User: What surface does this binder cover? The target is intraflagellar transport protein 25 homolog, and the binder is an 83-residue minibinder.

Target: MACQMVPCPHPGSEPANPRPPKQNLSQSLCIDIYFGLCPISTRPERRVQHFKMRKVDLCLSSEGAEVILATSSDEKHPPENMIDGNPETFWTTTGMFPQEFIICFHKHVRIERLVIQSYFVQTLRIEKSTSKEPVDFEQWIERDLVHTEGQLQNEEIMARDGHATYLRFIIMSAFDHFASVHSISAEGTALSNLS

Starting binder: QNPFDEYEGVLFAAIPVVEGDRVRITGERLRVRGGRPSLLSEKVVEVPADDLDAALAEFSEEERELLREVLADVRERIRRRRQ

The two are predicted to dock like this:
Amino acid sequence: MACQMVPCPHPGSEPANPRPPKQNLSQSLCIDIYFGLCPISTRPERRVQHFKMRKVDLCLSSEGAEVILATSSDEKHPPENMIDGNPETFWTTTGMFPQEFIICFHKHVRIERLVIQSYFVQTLRIEKSTSKEPVDFEQWIERDLVHTEGQLQNEEIMARDGHATYLRFIIMSAFDHFASVHSISAEGTALSNLS
Amino acid sequence: QNPFDEYEGVLFAAIPVVEGDRVRITGERLRVRGGRPSLLSEKVVEVPADDLDAALAEFSEEERELLREVLADVRERIRRRRQ
Repeated sequence: MACQMVPCPHPGSEPANPRPPKQNLSQSLCIDIYFGLCPISTRPERRVQHFKMRKVDLCLSSEGAEVILATSSDEKHPPENMIDGNPETFWTTTGMFPQEFIICFHKHVRIERLVIQSYFVQTLRIEKSTSKEPVDFEQWIERDLVHTEGQLQNEEIMARDGHATYLRFIIMSAFDHFASVHSISAEGTALSNLS
Repeated sequence: QNPFDEYEGVLFAAIPVVEGDRVRITGERLRVRGGRPSLLSEKVVEVPADDLDAALAEFSEEERELLREVLADVRERIRRRRQ
């Protein structure tokens, strides 16, 4: 039984692979998160709430993620290309820097790892919000990316404090008059709507 | 169901991950206001799978009550996977 279609023990493709290969555990692993409602300072009354979580790529449109804002609009390279799971597609900037885009998860998530595939991006700032609306962003991560002629940039970031409902990516500067983003991946967990 | 809706205050979250014969436990204190969590503190503890109770010393008494339930579930999950 698989978590994404059926709550299988979640070793990836459980219906087709009931004993997952050791190498693919991250995609099939279900993670339990336990919440205590015990106020730190006072009362003995508390209630353990157990949430079943799947470790997934939170930034895929197939997982419900959506780019809700982008400051560049090229009809041949739209922002949806960053989260479609297709390595041959990309979004490109069409104006002066800084340029930005916002990804909405449409749920609370806990991000553990980011992978950004891009070209010509120099300084990247990532902000996050835990609000129900795309407001109250706070700086979370900032990186100066490396450019190598003819090679895509592949920046992997092990994230801390990754609770979010929105991510805001700001390309502060680039190595050329434009930059492209080919993939945004966020490995982490989302709250289940099933009890 | 969202643990942050209808709650105002501080939550403790425990996230256990089994890695071979070790278990990594991330404990998070979260302030929840208006359905919005924000991280107050984070502590990561790694202990042997056959000595899970060693993790309790790293957390406060209030956090330990939750952790004992968490560790019991982790112990059972480890037992099942080894069979």

Model: It covers several target strands and neighbouring loops. The binder's first strand pairs with the target backbone at Y34 and G36, flanked by its opening loop, other strands and second helix. All structures and substitution effects here are inferred from computed models, not measured.

User: What does E63Y+E65A do to affinity?

Model: It sharply reduces predicted affinity. Both sit in the binder's second helix, where E63 has no stable contact and E65 rests against target R46. Losing a negative charge beside that arginine may matter, but the candidate has no reliable placement, and neither substitution can be singled out.

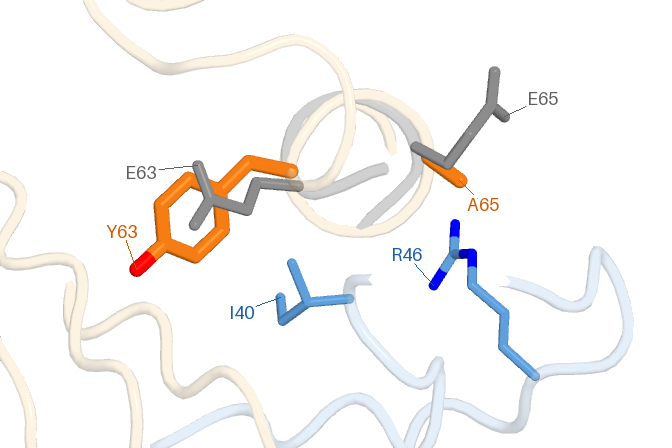
E63Y+E65A laid onto the earlier pose near target I40 and R46, with old side chains gray, new ones orange and target residues blue. Throughout, dashed lines are the polar contacts of just the one model drawn; some don't hold up in repeat predictions, and the text doesn't count them.

User: Identify the impact of Y7W on binding strength.

Model: Predicted binding strength decreases greatly. Y7, in the binder's opening loop, lies against target L37, while with tryptophan no dependable complex emerges. The larger ring may not fit there.

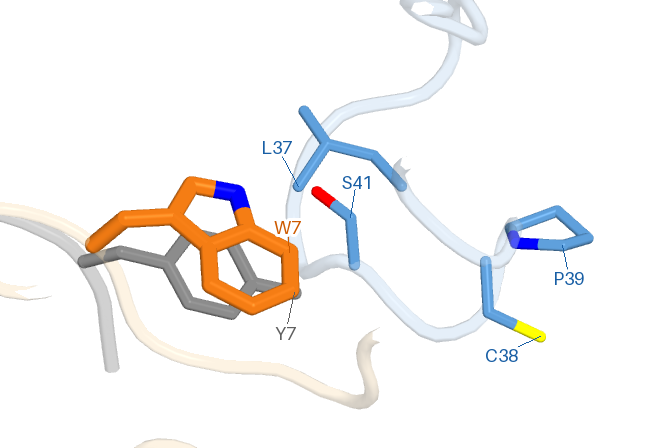
Y7W beside target L37, C38 and P39.

User: State how P3M+L39I alters the interaction.

Model: The modelled interaction is greatly diminished. Binder P3 nestles against target F35, F51 and L191, and L39, in the third strand, meets target D161. The candidate's position is uncertain. Losing proline's rigidity or reshaping the leucine could each be responsible.

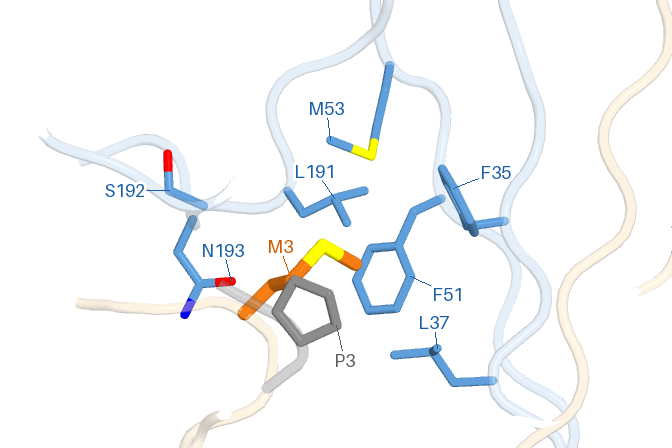
P3M near target F35, F51 and L191.

User: How does P37V change affinity?

Model: It probably raises it, by prediction. In the binder's third strand, valine keeps proline's contacts with target H108 and T130, including the backbone hydrogen bond to T130, and also reaches H163. Valine suits strands, and its branched side chain plausibly fills this spot better. This candidate becomes the running best.

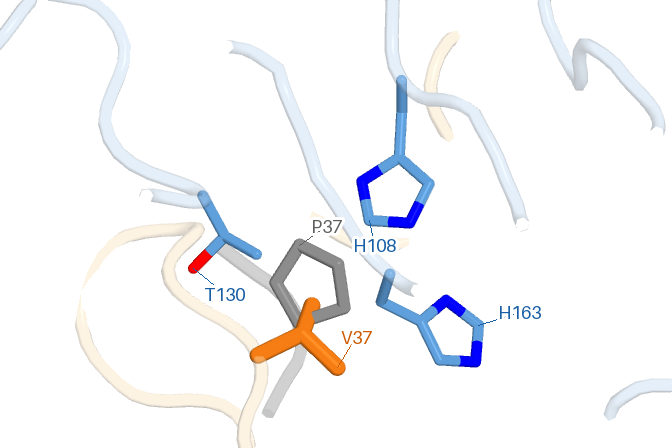
P37V among target H108, T130 and H163.

User: What does A13R+L66A do to affinity?

Model: Predicted affinity falls steeply. In the running best, first-strand A13 has no lasting contact, and helical L66 touches target V48. The candidate cannot be placed reliably. Arginine might crowd the strand, or alanine might leave a hydrophobic gap.

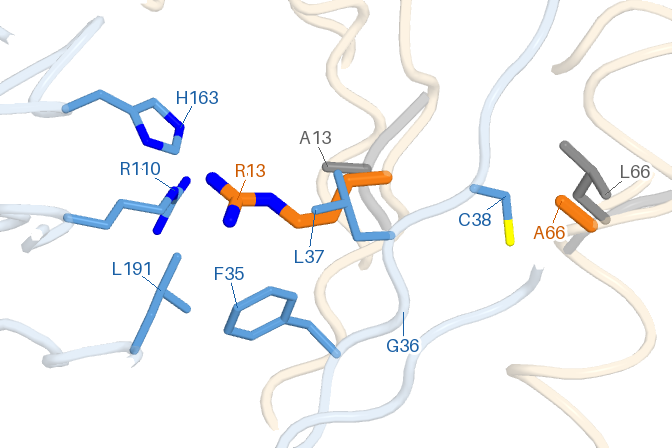
A13R+L66A laid onto the earlier pose near target F35, G36 and L37.

User: What is the impact of A14P+E63D on binding strength?

Model: Computed binding strength decreases sharply. Neither binder position holds a persistent contact in the running best, and the candidate gives no trustworthy pose. Proline lacks the backbone NH used in strand pairing, and aspartate suits helices less than glutamate, so either could disturb the fold.

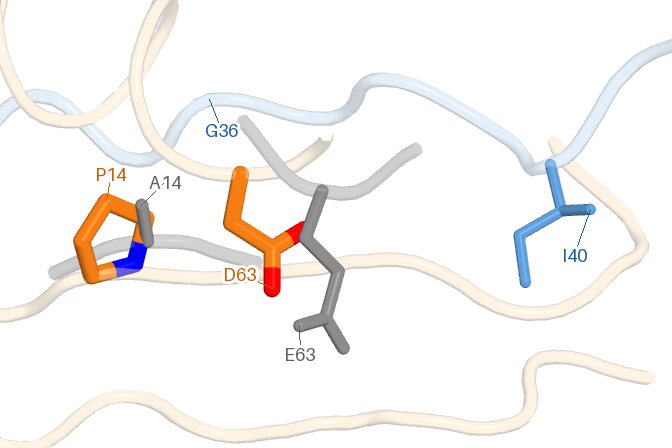
A14P+E63D with target G36 and I40.

User: How does L39I alone alter the interaction?

Model: The predicted interaction is much diminished. Binder L39 leans on target D161, and with isoleucine the docking becomes uncertain. The two are equal in size, so branching next to the backbone may be the problem. This substitution could also account for the P3M+L39I result, leaving P3M unjudged.

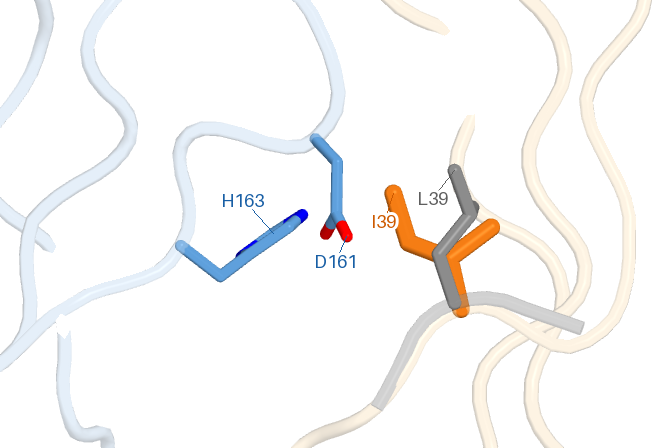
L39I near target D161 and H163.

User: How does N2S+L11V change affinity?

Model: It is expected to raise it. In the binder's opening loop, N2 grazes target H108, and serine brushes both H108 and N193. In the first strand, L11 hardly reaches target L37, whereas valine sits against C38 and P39.

Binder F4, Y7 and V10 gain contacts with target H163, L37 and I40, respectively, though binder R36 loses its hydrogen bond to target S131. The strand seems to seat better, but the credit belongs to the pair. Both join P37V in the running best.

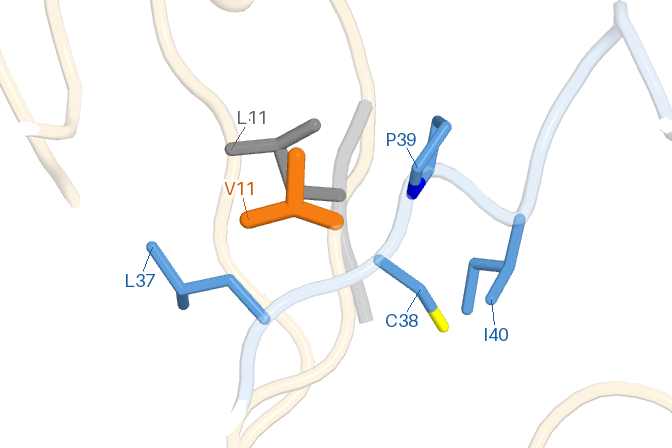
L11V beside target L37, C38, P39 and I40.

User: What does V17Q+V44I do to affinity?

Model: It greatly reduces modelled affinity. Neither binder valine has a regular target contact. First-strand Q17 adds a hydrogen bond to target E112, and third-strand I44 meets target R160. However, binder P3, F4 and V37 lose target L191, H163 and H108, respectively, which may outweigh the gains.

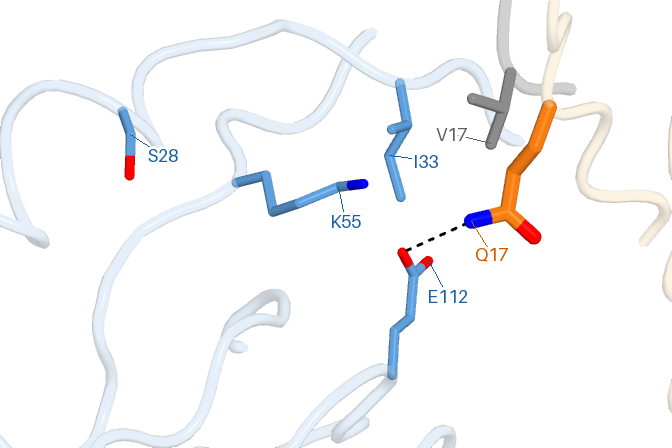
V17Q near target I33, K55 and E112.

User: Identify the impact of V17Q by itself.

Model: Predicted binding strength again decreases greatly, so the drop does not require V44I. Glutamine touches target I33 and hydrogen-bonds to E112, and binder E42 gains a salt bridge with target R110. Binder F4 loses target H163, and binder E62 loses target I40. These contacts do not readily explain so large a fall.

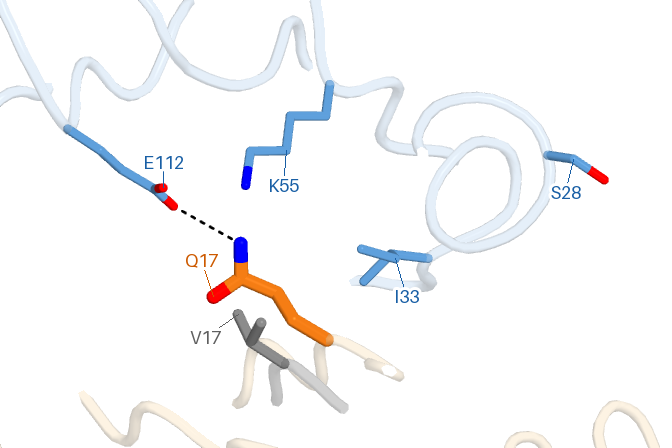
V17Q with target I33, K55 and E112.

User: State how E6W+E19S alters the interaction.

Model: The computed interaction is strongly diminished. In the binder's opening loop, E6 hydrogen-bonds to target Q49, whereas tryptophan lies against target L37. Position 19 makes no consistent contact either way. The binder shifts, and its F4 leaves target L37 and H108. Tryptophan may displace F4, although E19S could contribute.

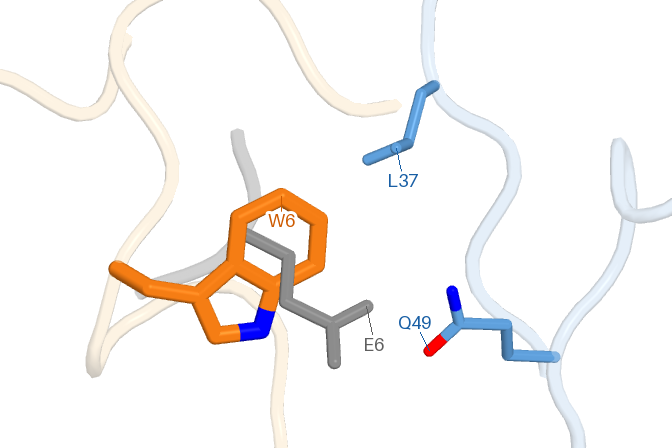
E6W near target L37 and Q49, with the old binder laid onto the new pose.

User: How does E19L+R29K change affinity?

Model: It probably lowers it, according to the prediction. Binder position 19 stays free of stable contacts. Second-strand R29 rests on target I40, but the shorter lysine does not, and binder E62 loses I40 too. Leaving that hydrophobic side chain less covered is a plausible cost, though the substitutions are not separated.

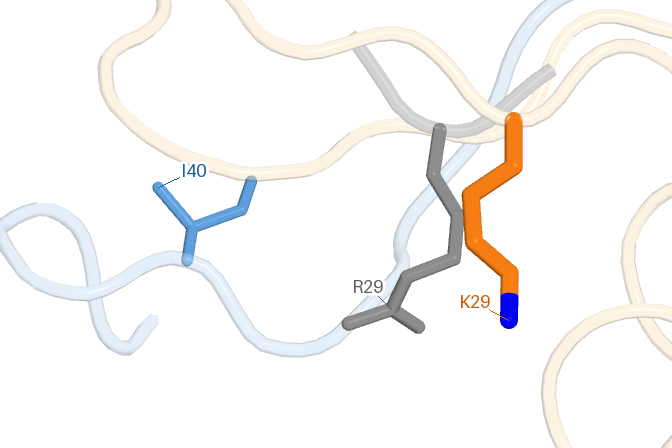
R29K beside target I40.

User: What does A14F+E42P do to affinity?

Model: It reduces predicted affinity severely. Binder A14 pairs with the backbone of target G36, but F14 pairs with Y34, so the strand has slipped along its partner. Proline in the third strand removes E42's salt bridge with target R160, and binder E6 loses its bond to target Q49. Either the bulky ring or the proline could drive the shift.

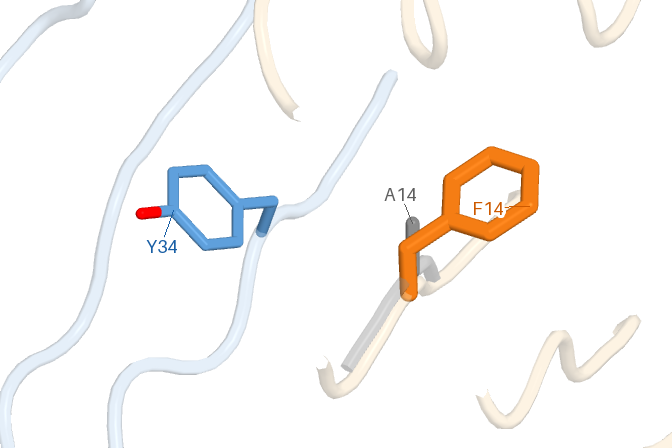
A14F near target Y34, with the old binder laid onto the new pose.

User: What is the impact of V11A+D73T on binding strength?

Model: Modelled binding strength decreases sharply. Binder V11 contacts target C38 and P39, while alanine meets L37 instead. In the second helix, threonine keeps D73's contact with target Y34. Binder F4, E6 and Y7 also lose contacts. Alanine may be too small to seat the strand, though D73T cannot be excluded.

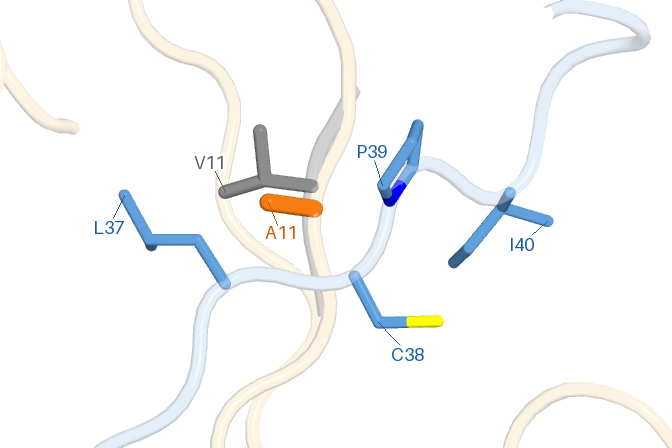
V11A among target L37, C38, P39 and I40.

User: How does E28R+D73E alter the interaction?

Model: The predicted interaction is greatly diminished. E28, in the binder's second strand, forms a salt bridge with target R110 and a hydrogen bond to H163, while binder D73 touches target Y34. No credible pose emerges afterwards. Arginine would put like charges together, a likely cause, but D73E is not tested alone.

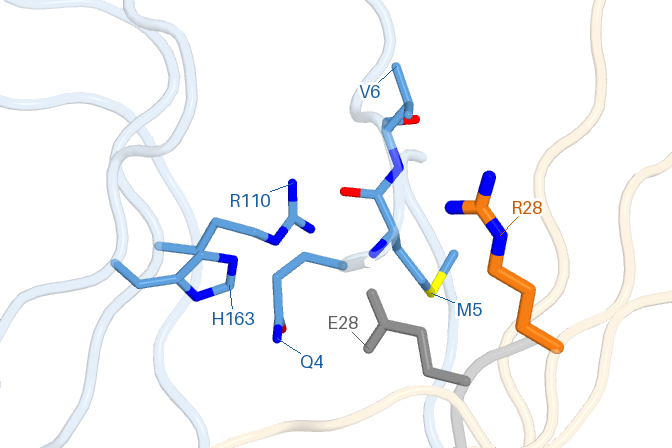
E28R near target R110 and H163.

User: How does V17Q+A57P change affinity?

Model: It probably raises the computed affinity. Where binder V17 has no stable partner, glutamine touches target I33 and hydrogen-bonds to K55 and E112. Binder P16 and V18 gain backbone pairing with target Y34 and D32, although binder R24 comes close to the like-charged target K55.

Position 57, in the binder's first helix, has no steady contact as alanine or proline. Yet V17Q alone fares far worse, so A57P makes the difference in this setting, perhaps by adjusting the fold. The contacts do not show how. Both enter the running best.

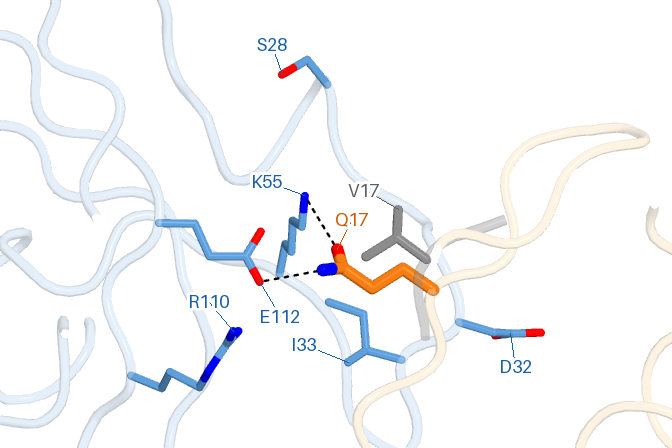
V17Q among target D32, I33, K55 and E112.

User: What does F4W do to affinity?

Model: It cuts predicted affinity drastically. Binder F4 sits among target F35, L37, H108, H163 and L191, and with tryptophan the binder finds no convincing position. The pocket appears too snug for a double ring.

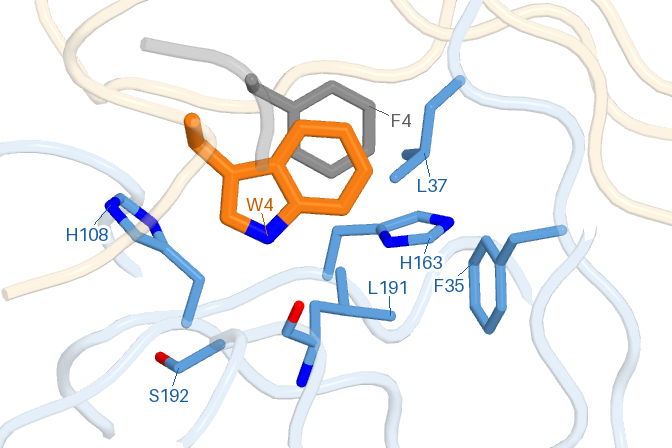
F4W among target F35, L37, H108, H163 and L191.

User: Which design is best overall, and what does this target want from a binder?

Model: The best carries N2S+L11V+V17Q+P37V+A57P. Its predicted binding is far better than the starting binder's, with a confidently modelled interface.

Final binder: QSPFDEYEGVVFAAIPQVEGDRVRITGERLRVRGGRVSLLSEKVVEVPADDLDAALPEFSEEERELLREVLADVRERIRRRRQ

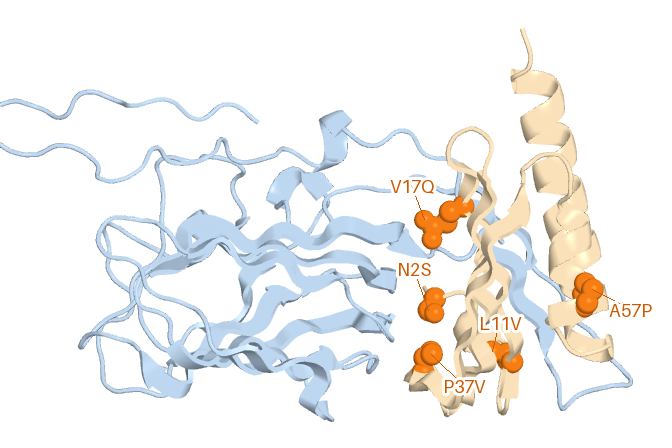
The final complex, with the target pale blue, the binder pale orange and side chains that differ from the start as orange spheres.

The predictions favor a binder strand whose positions 10 to 18 pair with the target backbone from I40 to D32. Along it, they favor valine at 11, introduced together with S2, and a small alanine at 14. Glutamine at 17 bonds to target K55 and E112, but helps only alongside P57.

Around that strand, they favor closely fitting side chains: phenylalanine at binder position 4 in the pocket by target F35, tyrosine at 7 against target L37, valine at 37 by target H108 and H163, and leucine at 39 by target D161. Binder R29 covers target I40, and L66 lies over target G36 to C38. Acidic binder residues 28, 42 and 65 complement target R110, R160 and R46, while binder R77 and R81 meet target D32.

The predictions argue against tryptophan at binder positions 4 and 7 and isoleucine at 39. Less certainly, because these come from paired substitutions, they disfavor tryptophan at 6, alanine at 11, proline or bulk at 14, and a positive charge at 28.